How a small helical binder meets a DUF4142 domain

The binder in this walk-through covers a mostly helical face of its target, a DUF4142 domain-containing protein from an Acidobacteriota bacterium. That face has a greasy strip of alanine, leucine and isoleucine, bordered by charged side chains and several histidines. No structure or outcome here was measured: a structure prediction model supplied the poses, and its score for the interface was used to infer what each sequence change did.

Target sequence: MARGWESKAIESQQDEASRERQPVDRRTDAQLARDAKRYELLLARGRIAADLEHAKHPAHRETLTRALSALDAHLHDLDTEL
Starting binder sequence: SKIDKALETLKLFIYVTASAFGIEDDSEFVEEIEKAVEKVIEENPDLDDDALVEKIYEVNLKNFDEIEEKIKKEAKDNQ

Modelled complex:
Amino acid sequence: MARGWESKAIESQQDEASRERQPVDRRTDAQLARDAKRYELLLARGRIAADLEHAKHPAHRETLTRALSALDAHLHDLDTEL
Amino acid sequence: SKIDKALETLKLFIYVTASAFGIEDDSEFVEEIEKAVEKVIEENPDLDDDALVEKIYEVNLKNFDEIEEKIKKEAKDNQ
């Protein structure tokens, strides 16, 4: 008699604590990786765009312009992978 | 330094291009750019940093066309 109710009460407390203390990230691992990649590319884009504002040499400007084009294409592909 | 910044820009360019084609390991292509930059420095000991940076970008635009084709080929071969 006494054993059953003690064991049941303990299990009930464990179940509640487990549910309440486990915040759930709503994104899957694949979504997190994509969002991290997107953020990384946006940071890189900002650096390249800033450098382009000050670059004067034609080959330097062309390199940055091609990098921006590749970045924007990749960002577009990430956004369409839903 | 200006030369270090130029090299980092070229490496970023390689990374972005390889990543766009689904290549996770860009080390082969980065090594090609590093060797090309070293060669420009070695061949032009009398250039100041500004002129050297200009030369680095000029040489590596040509090299990049070849490297981009290698990246595209590797991406195809991995399909």

The binder is a 79-residue minibinder that uses two of its helices. On helix 1, Leu12 packed on the target's Ala44 and Ile48, Val16 on Ala70 and Leu71, and Phe13 on Thr63, Arg66 and Ala67, while Tyr15 hydrogen-bonded to Lys37 and Glu40. On helix 3, Tyr57 and Leu61 sat against the stretch from Ala59 to Thr63, and Asp65 and Glu68 formed salt bridges with Arg66. Each mutant below was compared with the working design, meaning the best one so far.

1. The first mutant carried Glu54 to Leu, on helix 3. Glu54 had rested against the target's His57, a loop residue. Here's what Glu54 to Leu was predicted to do to this binder: it lowered affinity. The change was dropped. Leu54 still packed on His57, and the binder's Phe64 even gained contact with Thr63, so the contacts don't explain the result. Perhaps a charged side chain simply suits the neighborhood of a histidine better than a greasy one.

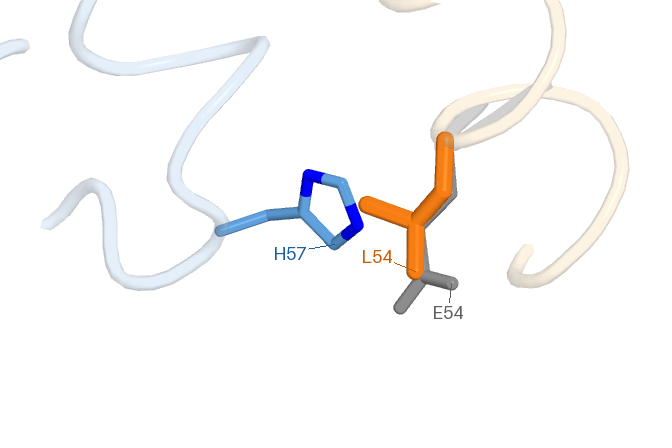
Close-up of Glu54 to Leu, with the old side chain in gray, the new one in orange and the target's His57 in blue. Only one of the repeated predictions is pictured each time, with dashes for its possible hydrogen bonds; the text follows the consensus of the predictions, so the two can differ.

2. The next change was Thr9 to Leu, on helix 1. Thr9 had made only slight contact with the target's Asp51 and Leu64. The computed outcome for binding was an improvement, so Leu9 joined the working design. Leu9 packed on Thr63 and Leu64, probably because it is larger and greasier than threonine. Nearby, Phe13 exchanged its contact with Thr63 for one with Ala70, Phe64 reached Thr63, and the backbone of Ala20 hydrogen-bonded to His74.

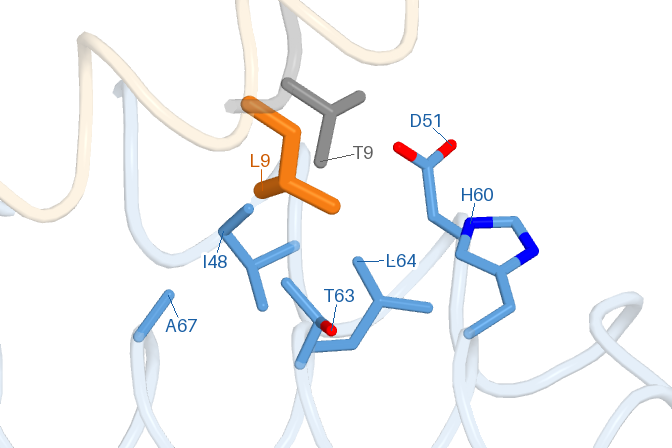
Close-up of Thr9 to Leu, near the target's Asp51, Thr63 and Leu64.

3. This mutant combined Leu9 to Asp with Glu68 to Asp. Leu9 had packed on the target's Thr63 and Leu64, and Glu68, on helix 3, had held a salt bridge with Arg66. Computed for the pair: much weaker binding to the target. Both changes were discarded. The model could not place either new side chain with confidence, so there are no new contacts to read. A charged aspartate is a poor match for the greasy Leu64, which may account for part of the loss, but the two changes were not separated.

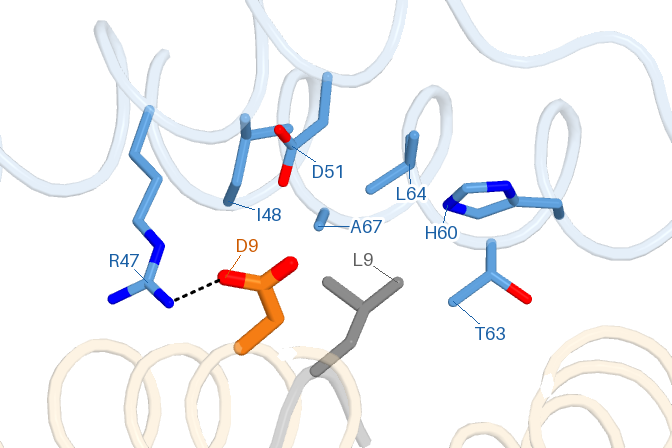
Close-up of Leu9 to Asp, near the target's Thr63 and Leu64.

4. Two helix 3 changes came together here: Glu54 to Tyr and Glu58 to Ile. Glu54 had packed on and hydrogen-bonded to the target's His57, and Glu58 had packed on Ala59. With both applied, binding to the target was presumably reduced, and neither was kept. Tyr54 packed on His57 and Ala59, but the hydrogen bond was gone, and Ile58 only skimmed Ala59. Removing two negative charges near His57 may have hurt, though the share of each change is unknown.

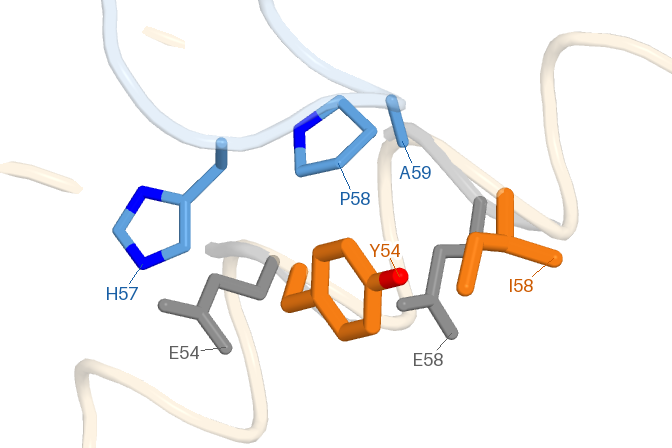
Close-up of Glu54 to Tyr and Glu58 to Ile, near the target's His57 and Ala59.

5. On helix 1, Lys5 to Tyr was joined by Ser19 to Asp. Lys5 had no lasting contact with the target, while Ser19 hydrogen-bonded to Lys37 and His74. As a result of the two changes, a large gain in affinity toward the target was predicted, and both entered the working design. Tyr5 packed on and hydrogen-bonded to Asp51 and His60. Asp19 packed on Lys37 and His74, with a salt bridge to the first and a hydrogen bond to the second. A negative charge facing a lysine is a likely benefit, as is an aromatic ring with a polar group at position 5, but the pair shares the credit. Three lesser contacts were lost, from Phe13 to Ala67, from Glu58 to Ala59, and from the backbone of Ala20 to His74.

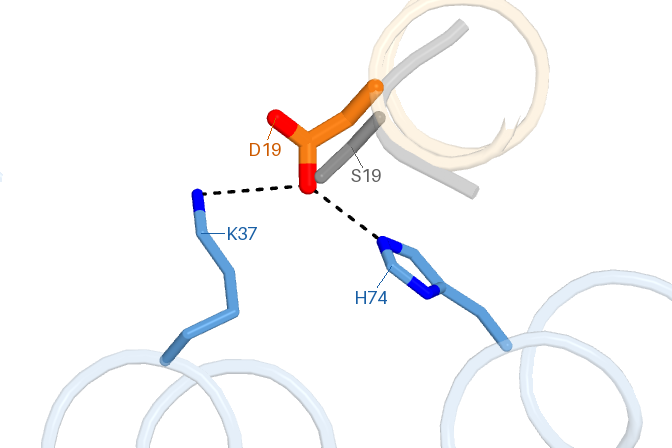
Close-up of Ser19 to Asp, near the target's Lys37 and His74.

6. Leu61 to Gln altered the middle of helix 3, where Leu61 had packed on the target's Ala59, Glu62 and Thr63. Here's what the change was predicted to do to this binder: it lowered affinity. The working design kept Leu61. Gln61 packed only on Glu62, though it hydrogen-bonded to Thr63 and its backbone did so to Arg66. Polar contacts probably did not repay the lost greasy packing.

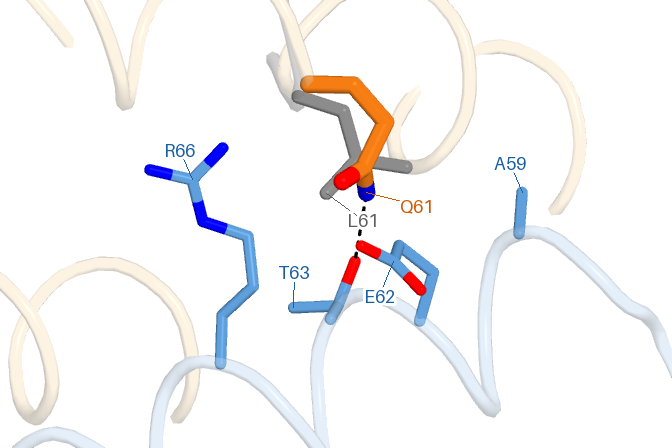
Close-up of Leu61 to Gln, near the target's Ala59, Glu62, Thr63 and Arg66.

7. Leu12 to Phe enlarged a helix 1 side chain that had packed on the target's Ala44 and Ile48. The expected outcome for binding was a decline, and Leu12 was retained. Phe12 kept both contacts and added Leu71, and Phe13 picked up Ala67. The only visible cost was Tyr5's hydrogen bond to His60. The contacts therefore explain little; the ring may simply be too bulky here.

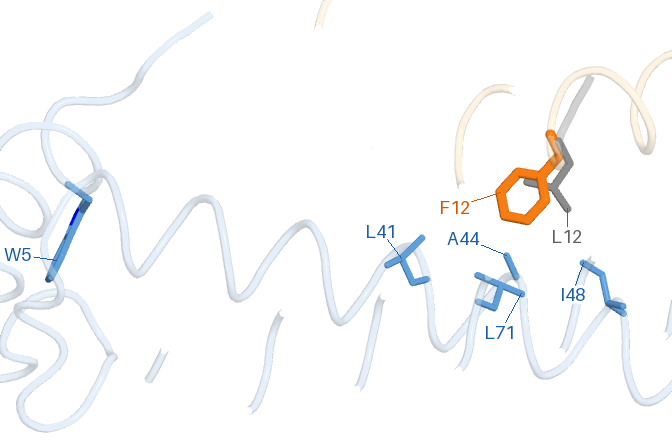
Close-up of Leu12 to Phe, near the target's Ala44, Ile48 and Leu71.

8. Phe64 to Tyr added a hydroxyl group to a helix 3 ring that had packed on the target's Thr63 and Arg66. Computed for this change: weaker binding to the target. Phe64 stayed. Tyr64 made only faint contact with Arg66, which suggests that the more polar ring was less at home there. New packing by Phe13 on Ala67, Glu54 on His57 and Glu58 on Ala59 did not make up the difference.

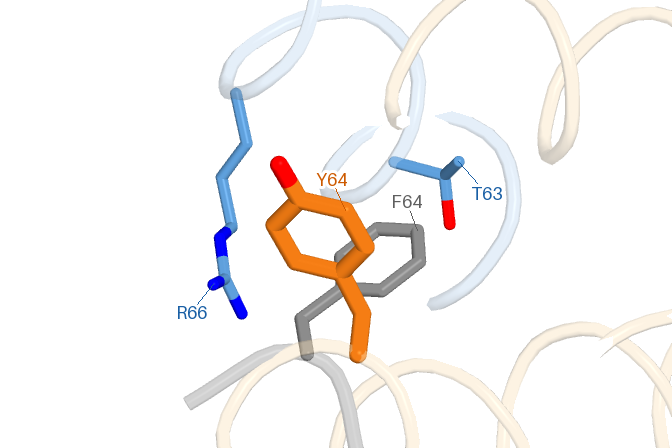
Close-up of Phe64 to Tyr, near the target's Thr63 and Arg66.

9. This mutant paired Tyr5 to Pro with Leu10 to Gln, both on helix 1. Tyr5 had packed on and hydrogen-bonded to the target's Asp51 and His60, while Leu10 had only grazed Thr63. With both applied, binding to the target was presumably reduced, and the working design was left alone. Neither new residue held a lasting contact, and Glu68 lost its salt bridge with Arg66. Proline has neither the ring nor the hydroxyl of tyrosine, a plausible cause, although Gln10 may have contributed.

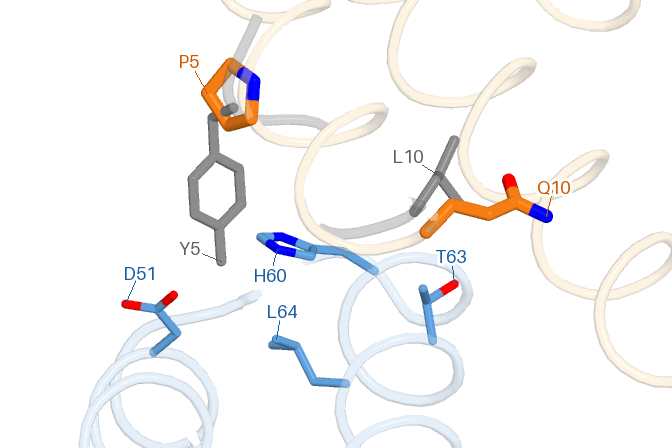
Close-up of Tyr5 to Pro and Leu10 to Gln, near the target's Asp51, His60 and Thr63.

10. Phe13 to Ile and Asp19 to Glu were made together. Phe13 had packed on the target's Arg66 and Ala70; Asp19 had packed on Lys37 and His74, with a salt bridge to the lysine and a hydrogen bond to the histidine. As a result of the pair, a large loss of affinity toward the target was predicted, and both were rejected. Ile13 packed only on Ala67. Glu19 kept the packing and salt bridge with Lys37, but only its backbone now hydrogen-bonded to His74. Elsewhere, Glu54 packed on His57, while Tyr5 lost its packing on Asp51 and its hydrogen bond to His60, and Leu12 lost Ala44. Isoleucine's smaller, non-aromatic side chain may cover less of the target, but the blame cannot be divided.

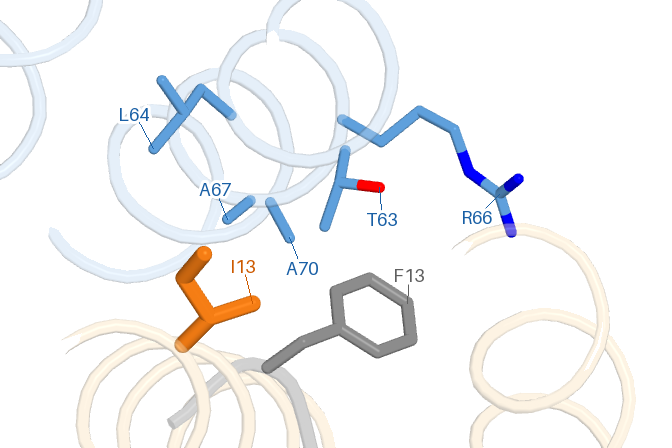
Close-up of Phe13 to Ile, near the target's Arg66, Ala67 and Ala70.

11. Here Tyr5 to Phe was combined with Glu8 to Asp. Tyr5 had packed on and hydrogen-bonded to the target's Asp51 and His60, and Glu8 had no steady contact. Here's what the pair was predicted to do to this binder: it lowered affinity by a large margin. Neither was adopted. Phe5 packed on Arg47 and Asp51, and Asp8 still touched nothing steadily. Leu9 gained Ile48 and Glu54 gained His57. Phenylalanine lacks the hydroxyl, so it could not replace tyrosine's hydrogen bonds, which is the likeliest reason, though Asp8 is not cleared.

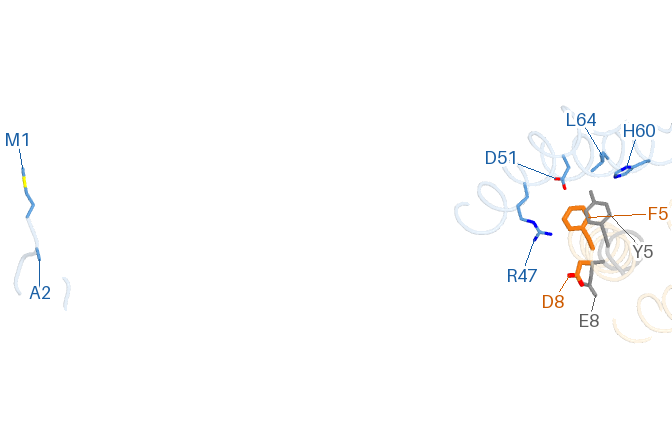
Close-up of Tyr5 to Phe and Glu8 to Asp, near the target's Arg47, Asp51 and His60.

12. Leu10 to Met and Ala20 to Val were both placed on helix 1. Leu10 had brushed the target's Thr63, and Ala20 had packed on His74. The predicted outcome for binding was a steep decline, so both were dropped. Met10 made no steady contact, while Val20 still packed on His74. Leu9 gained Ile48, but Tyr5 lost all contact with His60, and Tyr15 lost its hydrogen bond to Lys37. Valine's extra bulk may have disturbed a close fit, but the pair leaves that unproven.

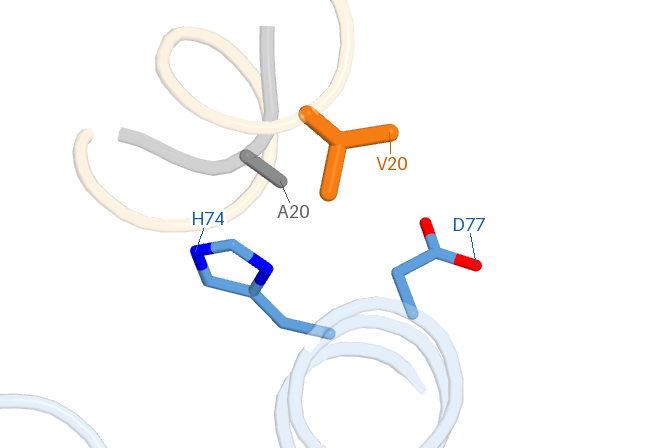
Close-up of Ala20 to Val, near the target's His74 and Asp77.

13. Leu61 to Tyr put an aromatic ring where leucine had packed on the target's Ala59, Glu62 and Thr63. Computed for this change: weaker binding to the target. Leu61 remained. Tyr61 packed only on Glu62, and Tyr5 lost its hydrogen bond to His60. The larger, more polar side chain seems to suit this patch less well than leucine.

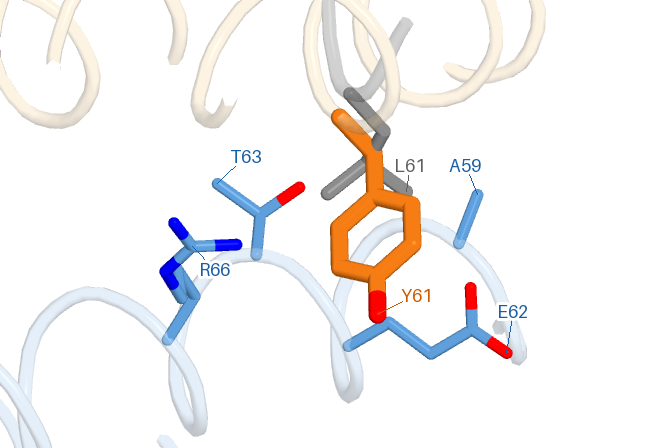
Close-up of Leu61 to Tyr, near the target's Ala59, Glu62, Thr63 and Arg66.

14. This mutant joined Ala20 to Leu with Leu61 to Gln. Ala20 had packed on the target's His74, and Leu61 on Ala59, Glu62 and Thr63. With both applied, binding to the target was presumably much reduced, and the working design was unchanged. Leu20 packed on Ala73, His74 and Asp77. Gln61 packed on Glu62 and hydrogen-bonded to Thr63 and to the backbone of Ala59. Glu54 gained His57, while Tyr5 lost its hydrogen bond to His60. Gln61 alone had brought a smaller predicted loss, which suggests that the bulkier Leu20 added harm despite its extra contacts.

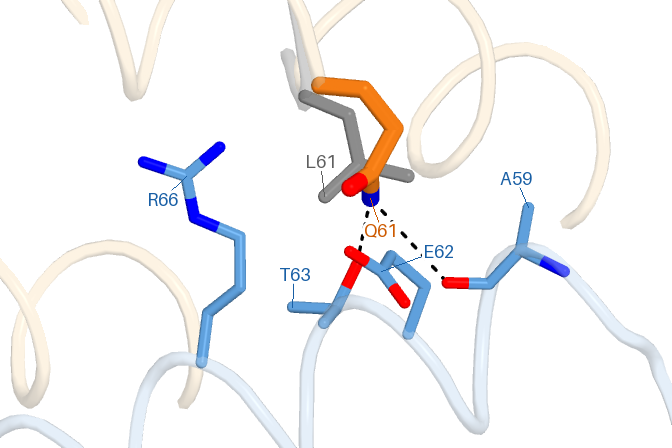
Close-up of Leu61 to Gln, near the target's Ala59, Glu62, Thr63 and Arg66.

15. Two aromatic residues on helix 3 were altered together: Tyr57 to Phe and Phe64 to Leu. Tyr57 had packed on the target's Ala59, His60 and Thr63 and hydrogen-bonded to His60; Phe64 had packed on Thr63 and Arg66. As a result of the pair, affinity toward the target was predicted to be gained, and both were carried forward. Phe57 kept all of its packing but not the hydrogen bond, and Leu64 touched Thr63 and Arg66 only lightly. Glu54 packed on His57, and Glu58 both packed on and hydrogen-bonded to it, whereas Glu68 lost its salt bridge with Arg66. The new contacts of the two acids with His57 may explain the gain, but it cannot be assigned to either change.

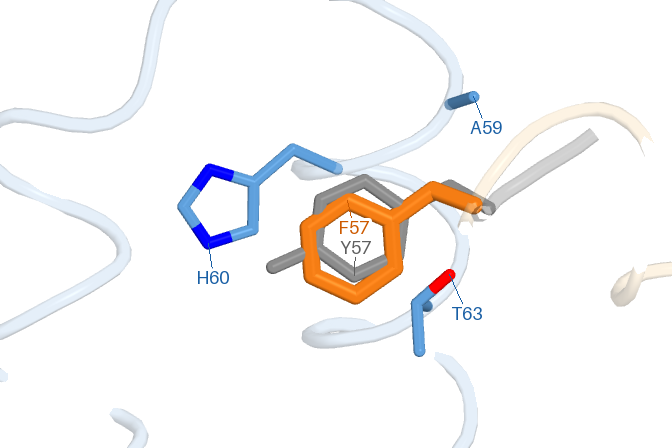
Close-up of Tyr57 to Phe, near the target's Ala59, His60 and Thr63.

16. Tyr5 to Lys was tried with Leu61 to Ser. Tyr5 had packed on and hydrogen-bonded to the target's Asp51 and His60. Leu61 now packed on Ala59, Glu62, Thr63 and Arg66, with a backbone hydrogen bond to Arg66. Here's what the pair was predicted to do to this binder: it lowered affinity. Both were turned down. Lys5 formed a salt bridge with Asp51, and Glu68 regained its own with Arg66, but Ser61 kept only the backbone hydrogen bond. Serine is small and polar, so lost packing is a reasonable explanation, with the lost tyrosine ring as another.

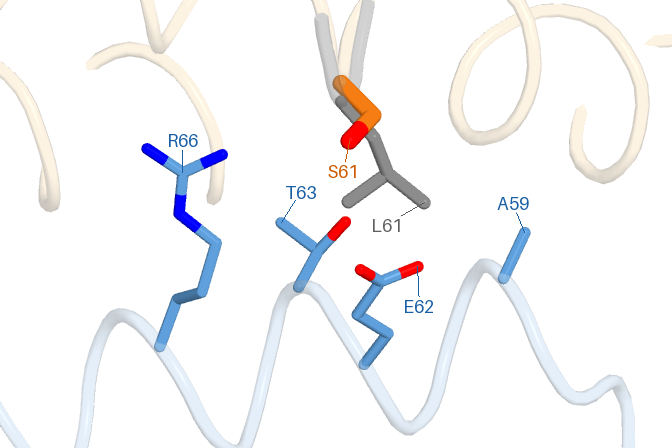
Close-up of Leu61 to Ser, near the target's Ala59, Glu62, Thr63 and Arg66.

17. Tyr5 to Pro came with Leu61 to Val. The old residues had the same contacts as in the previous mutant. The modelled outcome for binding was a decline, and neither change was kept. Pro5 held no steady contact. Val61 packed only on Glu62, though its backbone still hydrogen-bonded to Arg66, and Glu68 recovered its salt bridge there. Valine is greasy but shorter than leucine, which may be why it covered less; the loss of Tyr5 probably mattered too.

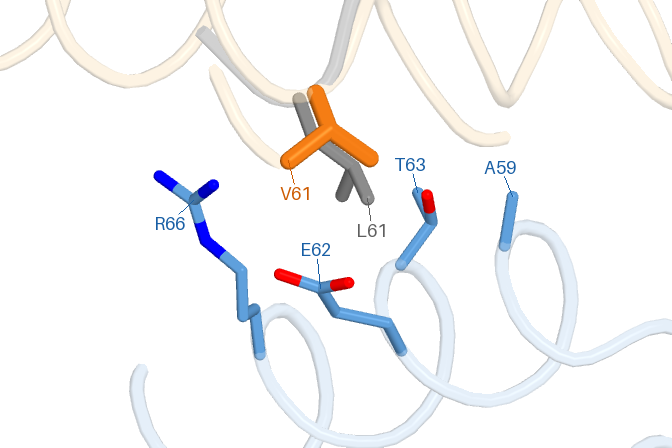
Close-up of Leu61 to Val, near the target's Ala59, Glu62, Thr63 and Arg66.

18. Leu9 to Met exchanged one greasy side chain for another where leucine had packed on the target's Thr63 and Leu64. Computed for this change: weaker binding to the target. Leu9 was kept. Met9 packed on Leu64 alone. Glu54 gained a hydrogen bond to His57, but Leu12 lost Ala44, and Tyr15 lost its hydrogen bonds to Lys37 and Glu40. Those losses fit the decline, though why so mild a swap should cause them is unclear.

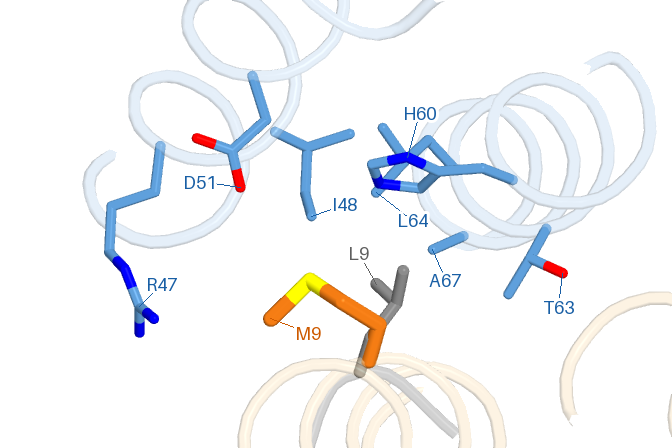
Close-up of Leu9 to Met, near the target's Thr63 and Leu64.

19. The last mutant paired Tyr5 to Trp with Leu64 to Gly. Tyr5 had packed on and hydrogen-bonded to the target's Asp51 and His60, and Leu64 had lightly touched Thr63 and Arg66. With both applied, binding to the target was presumably much reduced, and both were refused. Neither new residue could be placed reliably, so the contacts offer no explanation. Tryptophan is bulkier than tyrosine and glycine has no side chain, and either difference could matter.

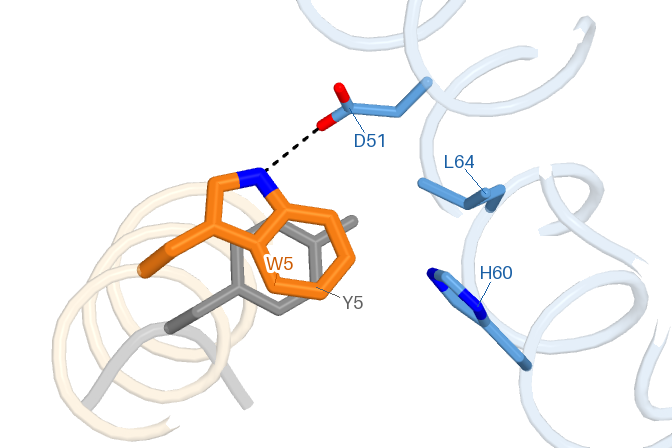
Close-up of Tyr5 to Trp, near the target's Asp51, His60 and Leu64.

The best design overall was therefore the fifteenth mutant, which carries Tyr5, Leu9, Asp19, Phe57 and Leu64. Its binding was predicted to be far better than that of the starting design.

Final binder sequence: SKIDYALELLKLFIYVTADAFGIEDDSEFVEEIEKAVEKVIEENPDLDDDALVEKIFEVNLKNLDEIEEKIKKEAKDNQ

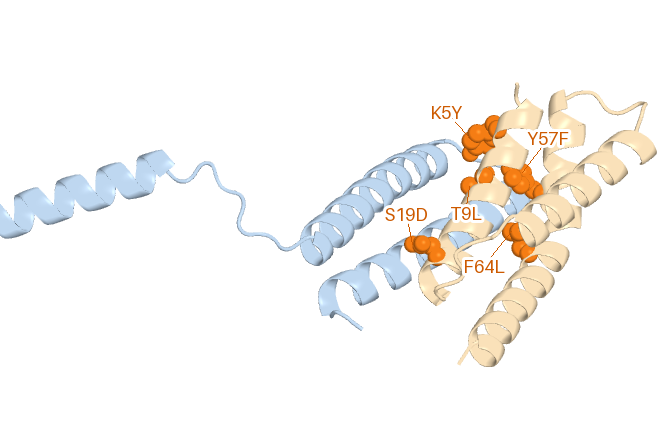
The whole final complex, with the target in pale blue, the binder in pale orange and the side chains that differ from the start as orange spheres.

What does this target want from a binder? Along helix 1, the predictions favor leucine at position 9, against Thr63 and Leu64; threonine and methionine each did worse in single-change comparisons. They favor leucine over phenylalanine at position 12, against Ala44 and Ile48. Position 5 seems to want tyrosine, which can both pack on and hydrogen-bond to Asp51 and His60. Every replacement for it was predicted to lose, though always alongside a second change. Aspartate at 19 suits Lys37 and His74, and phenylalanine at 13 and small alanine at 20 look worth keeping, with the same caution about paired changes. Tyr15 and Val16 held contacts in the final design but were never varied.

On helix 3, leucine at 61 is the clearest preference: glutamine and tyrosine each lost on their own, and serine and valine lost in pairs. Glutamate at 54 beat leucine directly, and it and Glu58 both meet His57 in the final design. Phe57 and Leu64 were favored only as a pair, while tyrosine at 64 lost alone. Asp65 was never varied and keeps its salt bridge with Arg66.

The predictions advise against trading leucine for polar side chains in the greasy patches, against adding bulk at positions 12 and probably 20, and against judging a change by its number of contacts, since several mutants gained contacts and were still predicted to bind less well.